# A minibinder for a polyketide cyclase/dehydrase and lipid transport protein from Bacilli

Target sequence: MKFSFELKTDATLEQVWGLYEDVNKWFSWESDLEDISLESEFKTGTHGTMKLVGRPQVTFVLESVTTNKEFTNKTIIPSIGEIYFSHEISKIDDKTLVKHSVEFVPLNRKAISEDLGLVSQVFSSVPKSVFSLLEVANG

Starting binder: DVDVRIKFYEEDGEYYLTFKFKNGDFSDLPYFQKLFESVIEELKKNPGLKVSKVEIIYVKDNPEVKFQLYG

This is the structural model for those sequences.
Amino acid sequence: MKFSFELKTDATLEQVWGLYEDVNKWFSWESDLEDISLESEFKTGTHGTMKLVGRPQVTFVLESVTTNKEFTNKTIIPSIGEIYFSHEISKIDDKTLVKHSVEFVPLNRKAISEDLGLVSQVFSSVPKSVFSLLEVANG
Amino acid sequence: DVDVRIKFYEEDGEYYLTFKFKNGDFSDLPYFQKLFESVIEELKKNPGLKVSKVEIIYVKDNPEVKFQLYG
């Protein structure tokens, strides 16, 4: 079960990637961010923690990182399942396509209609964050 | 199995917003109402982006069914 938001920008791949790879810059575009840290470099397998306003601190792993192409962080919700947050950028003509996604994988069961509420709630800030990301990237 | 894709794009100087539901049902709409409202509100904060058309597209086992909300 996956929700995605995408748009094109005049910002370059490098401009957008610069805002992804430096997590201290996430405060400028990630909605309601209170705290963010990585245990190591911004690369596949690095663990981190994130705190959003009004929510518990969560841990995540950088499931995949491909410079100027994508990164995905994964959070495990004990007894419930896994949430993947994907961030993809690509060059299309003279523009950059930016696509952010949330995927929910329930633990030991199939996804059901009631899971749409959870995924929609987790995804609800993604469009705002994408618009903020591109505003900062364009300067 | 439900997959939701929201696309904001420009074509020939006009701006478009589409909500595409794969394997979704109309009974699932209450789960998305706040999401629709939040996306539209974010677009209104961007004065350089005059949205010409807003569409909801359903794709379930058959050809696409389109609903137009604006434009």

All structures and binding effects described here were computed, and none was measured.

## The helix and the first strand

The first design changed the binder's phenylalanine 32 to aspartate and probably bound far less strongly than the starting baseline. From the helix, the ring had rested against the target's Phe3 and Leu116; with aspartate, no reliable complex emerged. A carboxylate presumably could not substitute on so hydrophobic a patch.

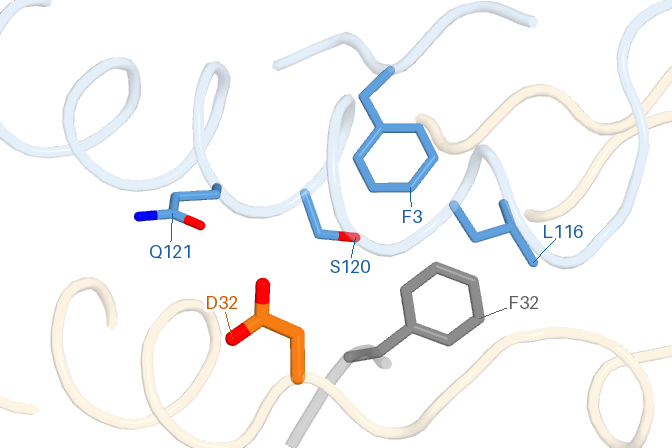
Phenylalanine 32 to aspartate near target Phe3 and Leu116, with the old side chain gray, the new orange and target residues blue. Only one of the repeated predictions is pictured each time, with dashes for its possible hydrogen bonds; the text follows the consensus of the predictions, so the two can differ.

Changing arginine 5 to glutamate, in the first strand, was also expected to loosen binding greatly. Arginine had formed a salt bridge with the target's Glu6, despite lying near its Lys99. The variant had no dependable placement, plausibly because attraction to Glu6 became repulsion.

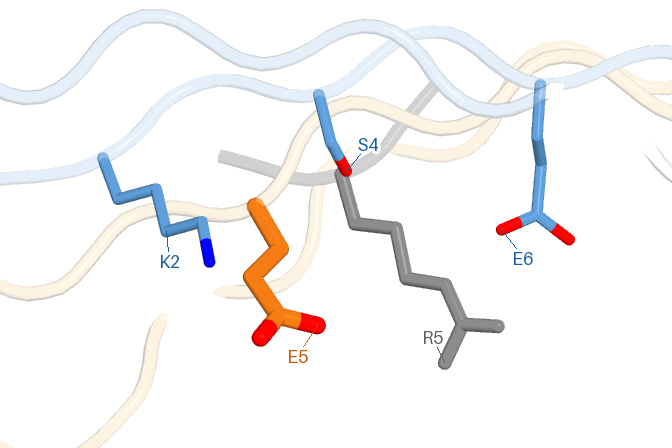
Arginine 5 to glutamate, with target Lys2, Ser4 and Glu6.

Once asparagine 46 was changed to glycine, the predicted interaction was undermined. This helix residue had only grazed the target's Phe131, but glycine made no lasting contact, and the binder's Phe8 also lost that ring. Glycine's flexibility may have loosened the helix end.

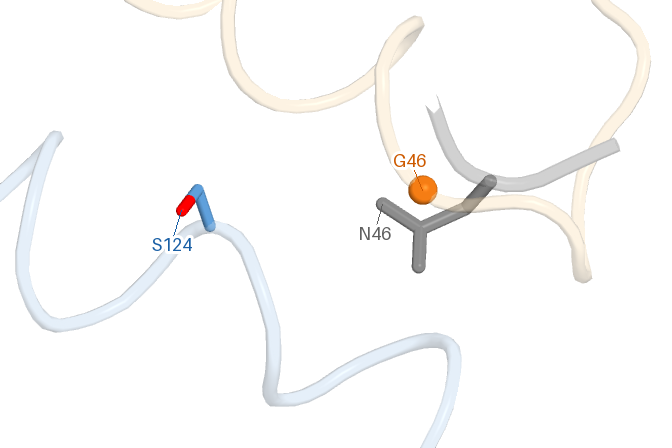
Asparagine 46 to glycine near target Ser124, with the old binder laid onto the new pose.

Carrying valine 4 to serine, the binder was severely impaired in modelled binding. Valine had paired its backbone with the target's Lys2 and Ser4 while leaning on its Phe3. The variant could not be placed with confidence; serine probably offered too little nonpolar surface and strand preference.

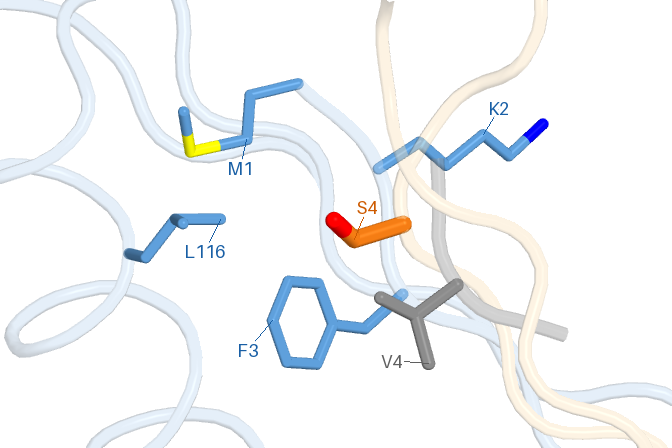
Valine 4 to serine near target Lys2 and Phe3, with the variant laid onto the earlier design's pose.

Predicted engagement waned when the neighboring aspartate 3 became tryptophan. Aspartate had merely brushed the target's Lys2, whereas tryptophan paired backbones with it and lay against Met1 and Phe3. However, the binder's Tyr31 left the target's Ser113, so the added bulk may have disturbed the helix's seating.

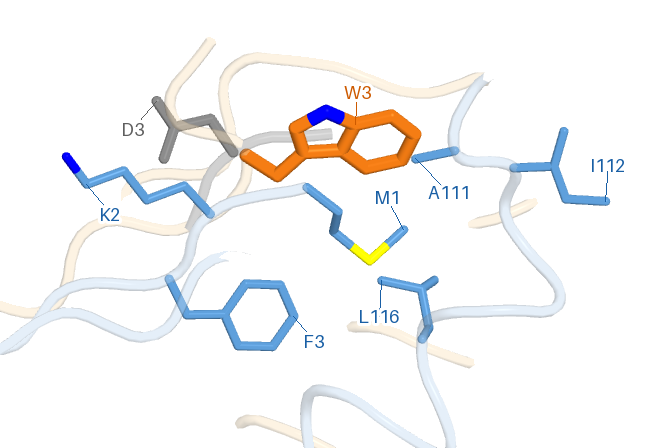
Aspartate 3 to tryptophan, with target Met1, Lys2 and Phe3.

## The end and middle of the helix

Introducing proline 47 to histidine improved computed binding. Proline, at the helix end, had no consistent target contact, while histidine settled against the target's Phe131, a plausible source of the gain. The binder's Asp1 also picked up the target's Met1, though its Phe8 lost the target's Leu7. This design became the baseline.

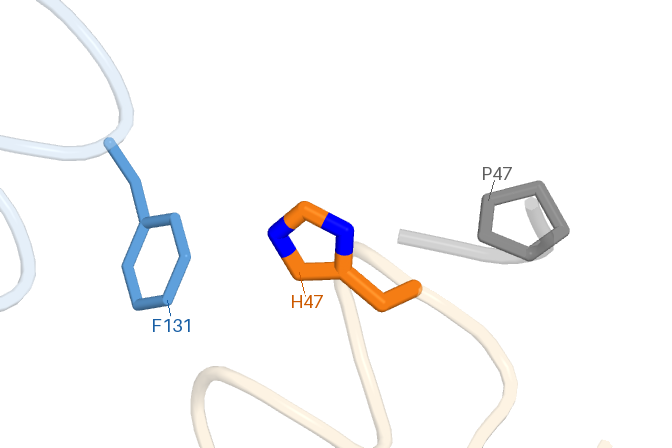
Proline 47 to histidine, with target Phe131.

The leucine 35 to lysine design probably bound much less strongly. In mid-helix, leucine had touched the target's Phe3 and Phe123; lysine met Ser120 instead, and the binder's Asp28 lost its hydrogen bond to the target's Ser113. The charge apparently did not suit this aromatic surface.

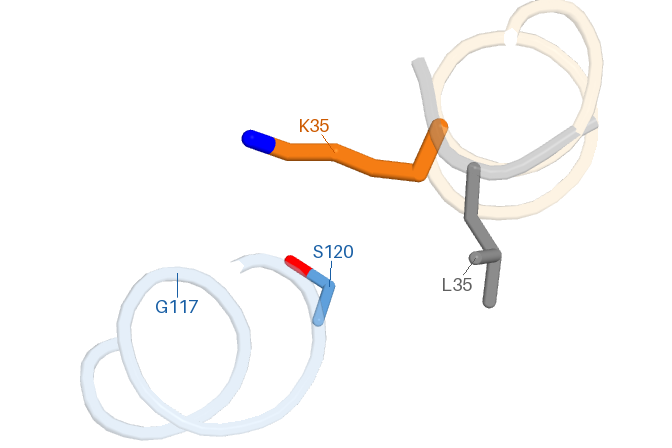
Leucine 35 to lysine near target Gly117 and Ser120, with the old binder laid onto the new pose.

## The N-terminus, the sheet and the Phe131 patch

With aspartate 1 changed to tryptophan, the binder was expected to hold less tightly than the baseline. Tryptophan kept contact with the target's Met1 and reached Ala111, but gave up aspartate's hydrogen bond to the Met1 backbone. The binder's Val2 and Val39 also left the target's Leu116 and Pro127, suggesting that the large ring shifted the fit.

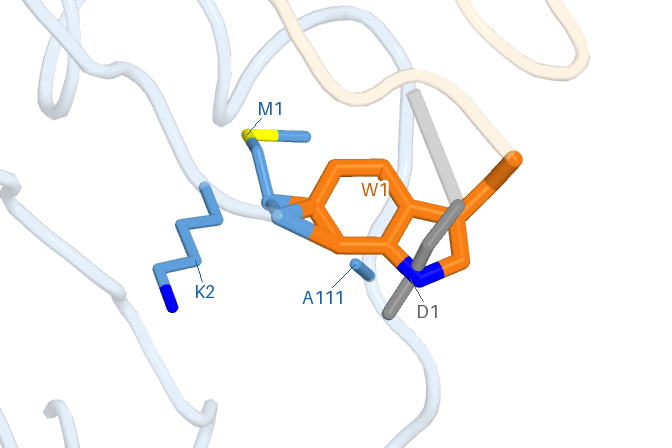
Aspartate 1 to tryptophan, with target Met1 and Ala111.

Changing leucine 17 to methionine, in the second strand, badly undermined the modelled interaction. Leucine had just skimmed the target's Phe5, and methionine had no persistent contact. The binder's Asp1 and Asp3 lost their hydrogen bonds to the target's backbone, so the effect may have been indirect, through the binder's own packing.

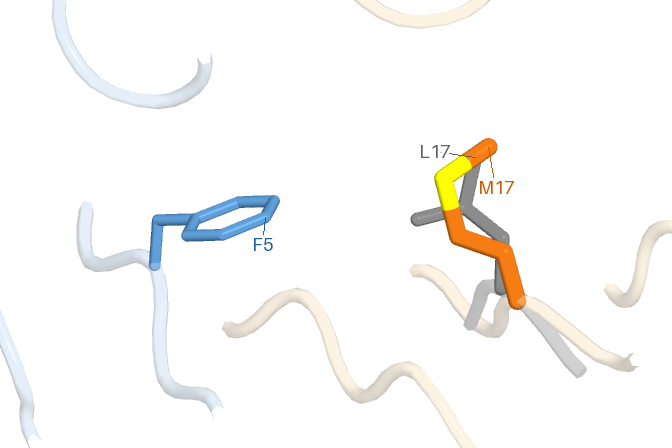
Leucine 17 to methionine, with target Phe5.

Isoleucine 6 to tyrosine left the binder greatly impaired in predicted binding. Isoleucine had paired backbones with the target's Ser4 and Glu6 and nestled against its Phe5 and Phe123. Tyrosine yielded no trustworthy arrangement, perhaps because its ring was too large for the space.

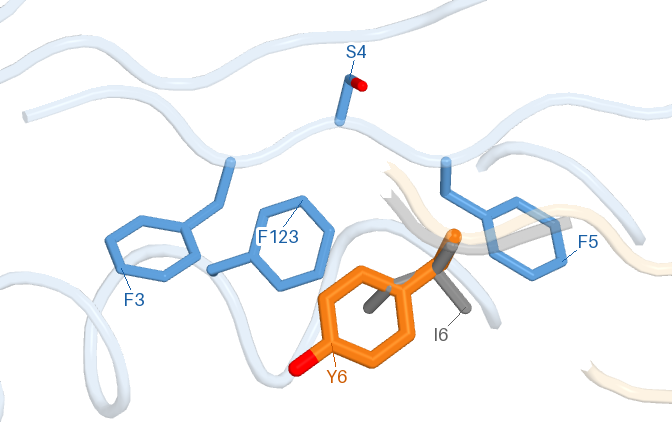
Isoleucine 6 to tyrosine, with target Ser4, Phe5 and Phe123.

Computed engagement stayed about the same when histidine 47 became phenylalanine. Both rings lay against the target's Phe131, which the binder's Asn46 now touched too. Ring packing therefore seemed to matter more than histidine's polar atoms. The baseline kept histidine.

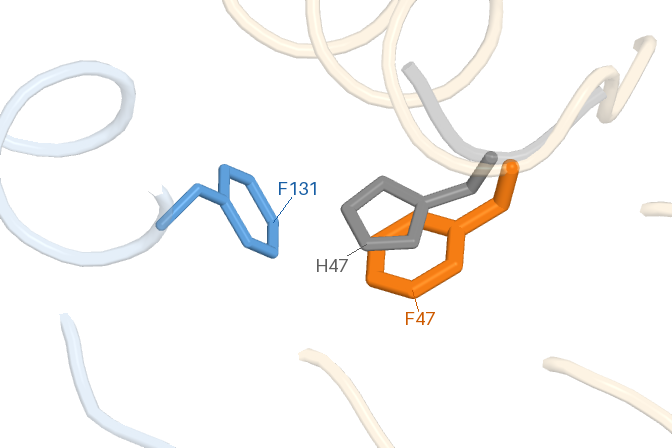
Histidine 47 to phenylalanine, with target Phe131.

Isoleucine 6 to tryptophan sharply impaired predicted binding. Tryptophan retained the backbone pairing and both phenylalanine contacts, but nearby contacts rearranged: the binder's Phe8 traded the target's Phe5 for Leu7, and its Asp3 lost a hydrogen bond to the target's Lys2. As with tyrosine, crowding was a likely cause.

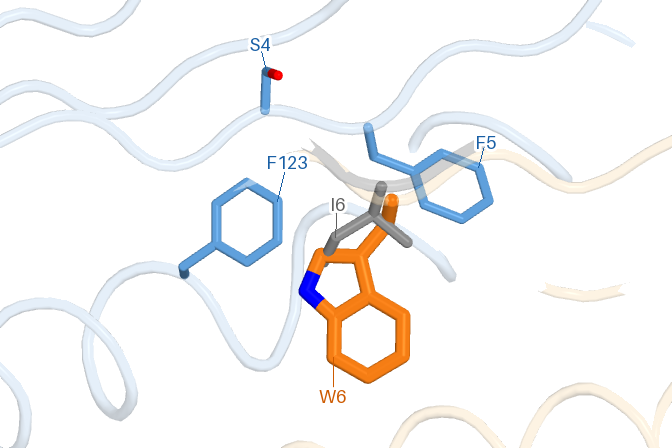
Isoleucine 6 to tryptophan, with target Ser4, Phe5 and Phe123.

## The N-terminal segment and the supporting fold

The aspartate 1 to serine design probably bound far more strongly. Serine kept the contact and backbone hydrogen bond with the target's Met1 and added Ala111, although the binder's Leu35 lost the target's Phe3. Tryptophan had also reached Ala111 and removed the charge, so the advantage seemingly lay in a small side chain that preserved the hydrogen bond. This design, carrying Ser1 and His47, became the baseline.

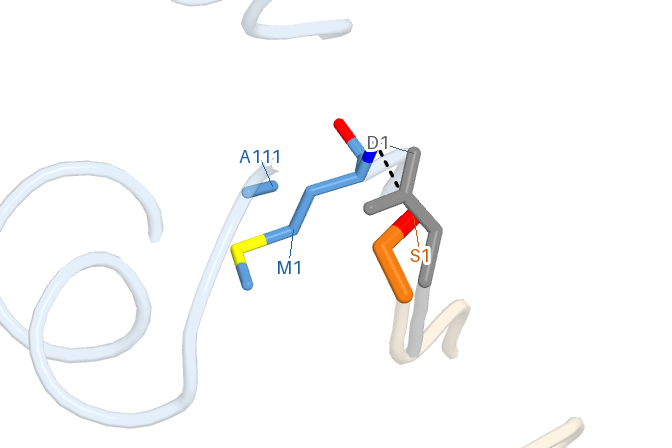
Aspartate 1 to serine, with target Met1 and Ala111.

Threonine 18 to leucine was expected to bind less tightly than that baseline. Neither residue held a contact with the target from this second-strand position. The binder's Ser1 lost the target's Ala111 while its Leu35 regained the target's Phe3, shifts that did not clearly explain the decline.

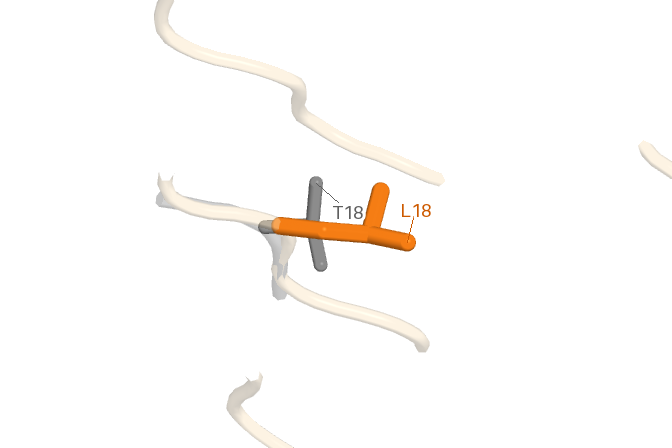
Threonine 18 to leucine, with no target residue close enough to be drawn.

Once valine 4 became isoleucine, the predicted interaction weakened. Backbone pairing and contact with the target's Phe3 both survived, and the binder's Leu35 again reached that ring. The contacts offered no explanation, though alongside the serine result this suggested a site closely matched to valine.

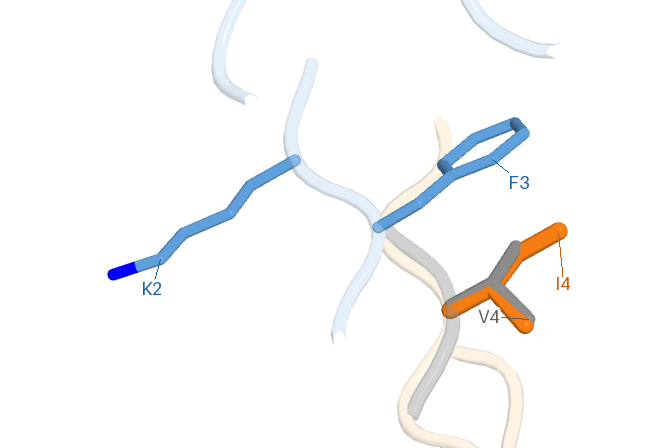
Valine 4 to isoleucine, with target Lys2 and Phe3.

With valine 2 changed to leucine, modelled binding was heavily impaired. In the N-terminal loop, valine had rested on the target's Leu116; leucine lost this and paired its backbone with the target's Lys2. The binder's Ser1 no longer packed against the target's Met1 or Ala111, and its Asp3 lost a hydrogen bond, so the longer side chain seemed to reposition the whole terminus.

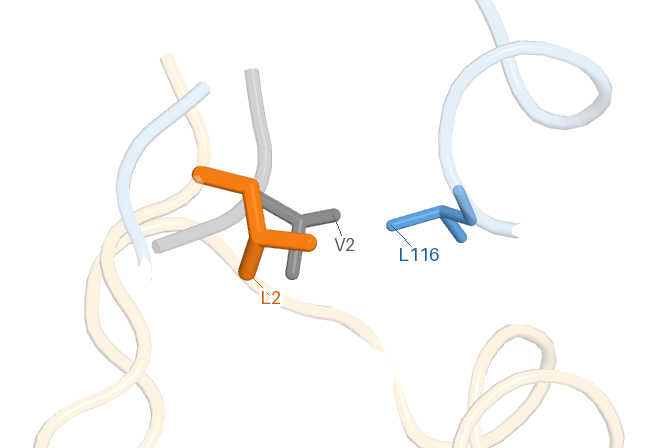
Valine 2 to leucine, with target Leu116.

Predicted engagement fell steeply with glutamate 42 changed to serine. From the helix, glutamate had stretched across the target's Lys128 and Phe131, whereas serine only grazed Pro127 and Lys128. Reach was probably what went missing, perhaps along with a favorable charge near the lysine.

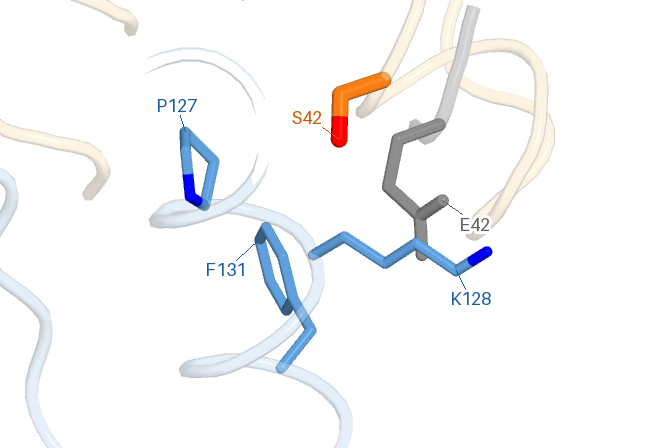
Glutamate 42 to serine, with target Pro127, Lys128 and Phe131.

## What this target wants from a binder

The best design carried two changes, proline 47 to histidine and aspartate 1 to serine. It had a confidently modelled interface and was predicted to bind far better than the starting binder.

Final binder: SVDVRIKFYEEDGEYYLTFKFKNGDFSDLPYFQKLFESVIEELKKNHGLKVSKVEIIYVKDNPEVKFQLYG

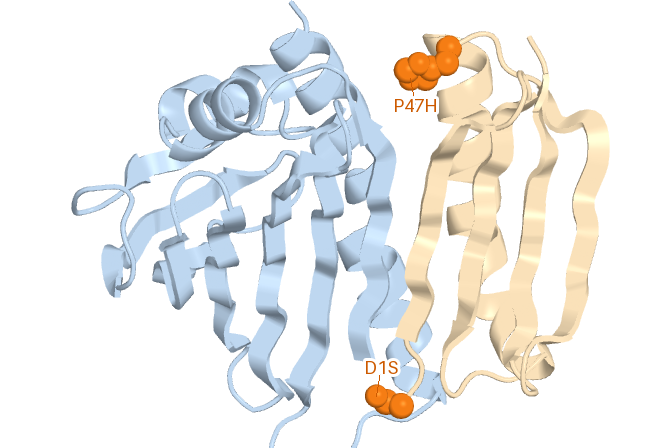
The final complex, with the target pale blue, the binder pale orange and the changed side chains at positions 1 and 47 as orange spheres.

The predictions favored a strand paired with the target's Lys2, Ser4 and Glu6, presenting compact, branched side chains, Val4 and Ile6, to the target's phenylalanines. Between them, the binder's Arg5 supplied a positive charge for the target's Glu6. Ahead of the strand, they favored a small hydrogen-bonding residue at position 1 and valine at position 2.

Along the binder's helix, they favored hydrophobic Phe32 and Leu35 against the target's Phe3, Leu116 and Phe123, the long Glu42 beside its Lys128, and a ring at position 47, histidine or phenylalanine, against its Phe131. The binder's Phe8, Asp28, Tyr31, Val39 and Leu43 also made contact but were never varied.

The predictions argued against charges on the hydrophobic helix face, an acid at position 5, serine at 4 or 42, glycine at 46, and larger side chains at 1 through 4 or at 6, even when these added contacts. They also favored keeping Leu17 and Thr18, which mattered despite having little or no contact with the target.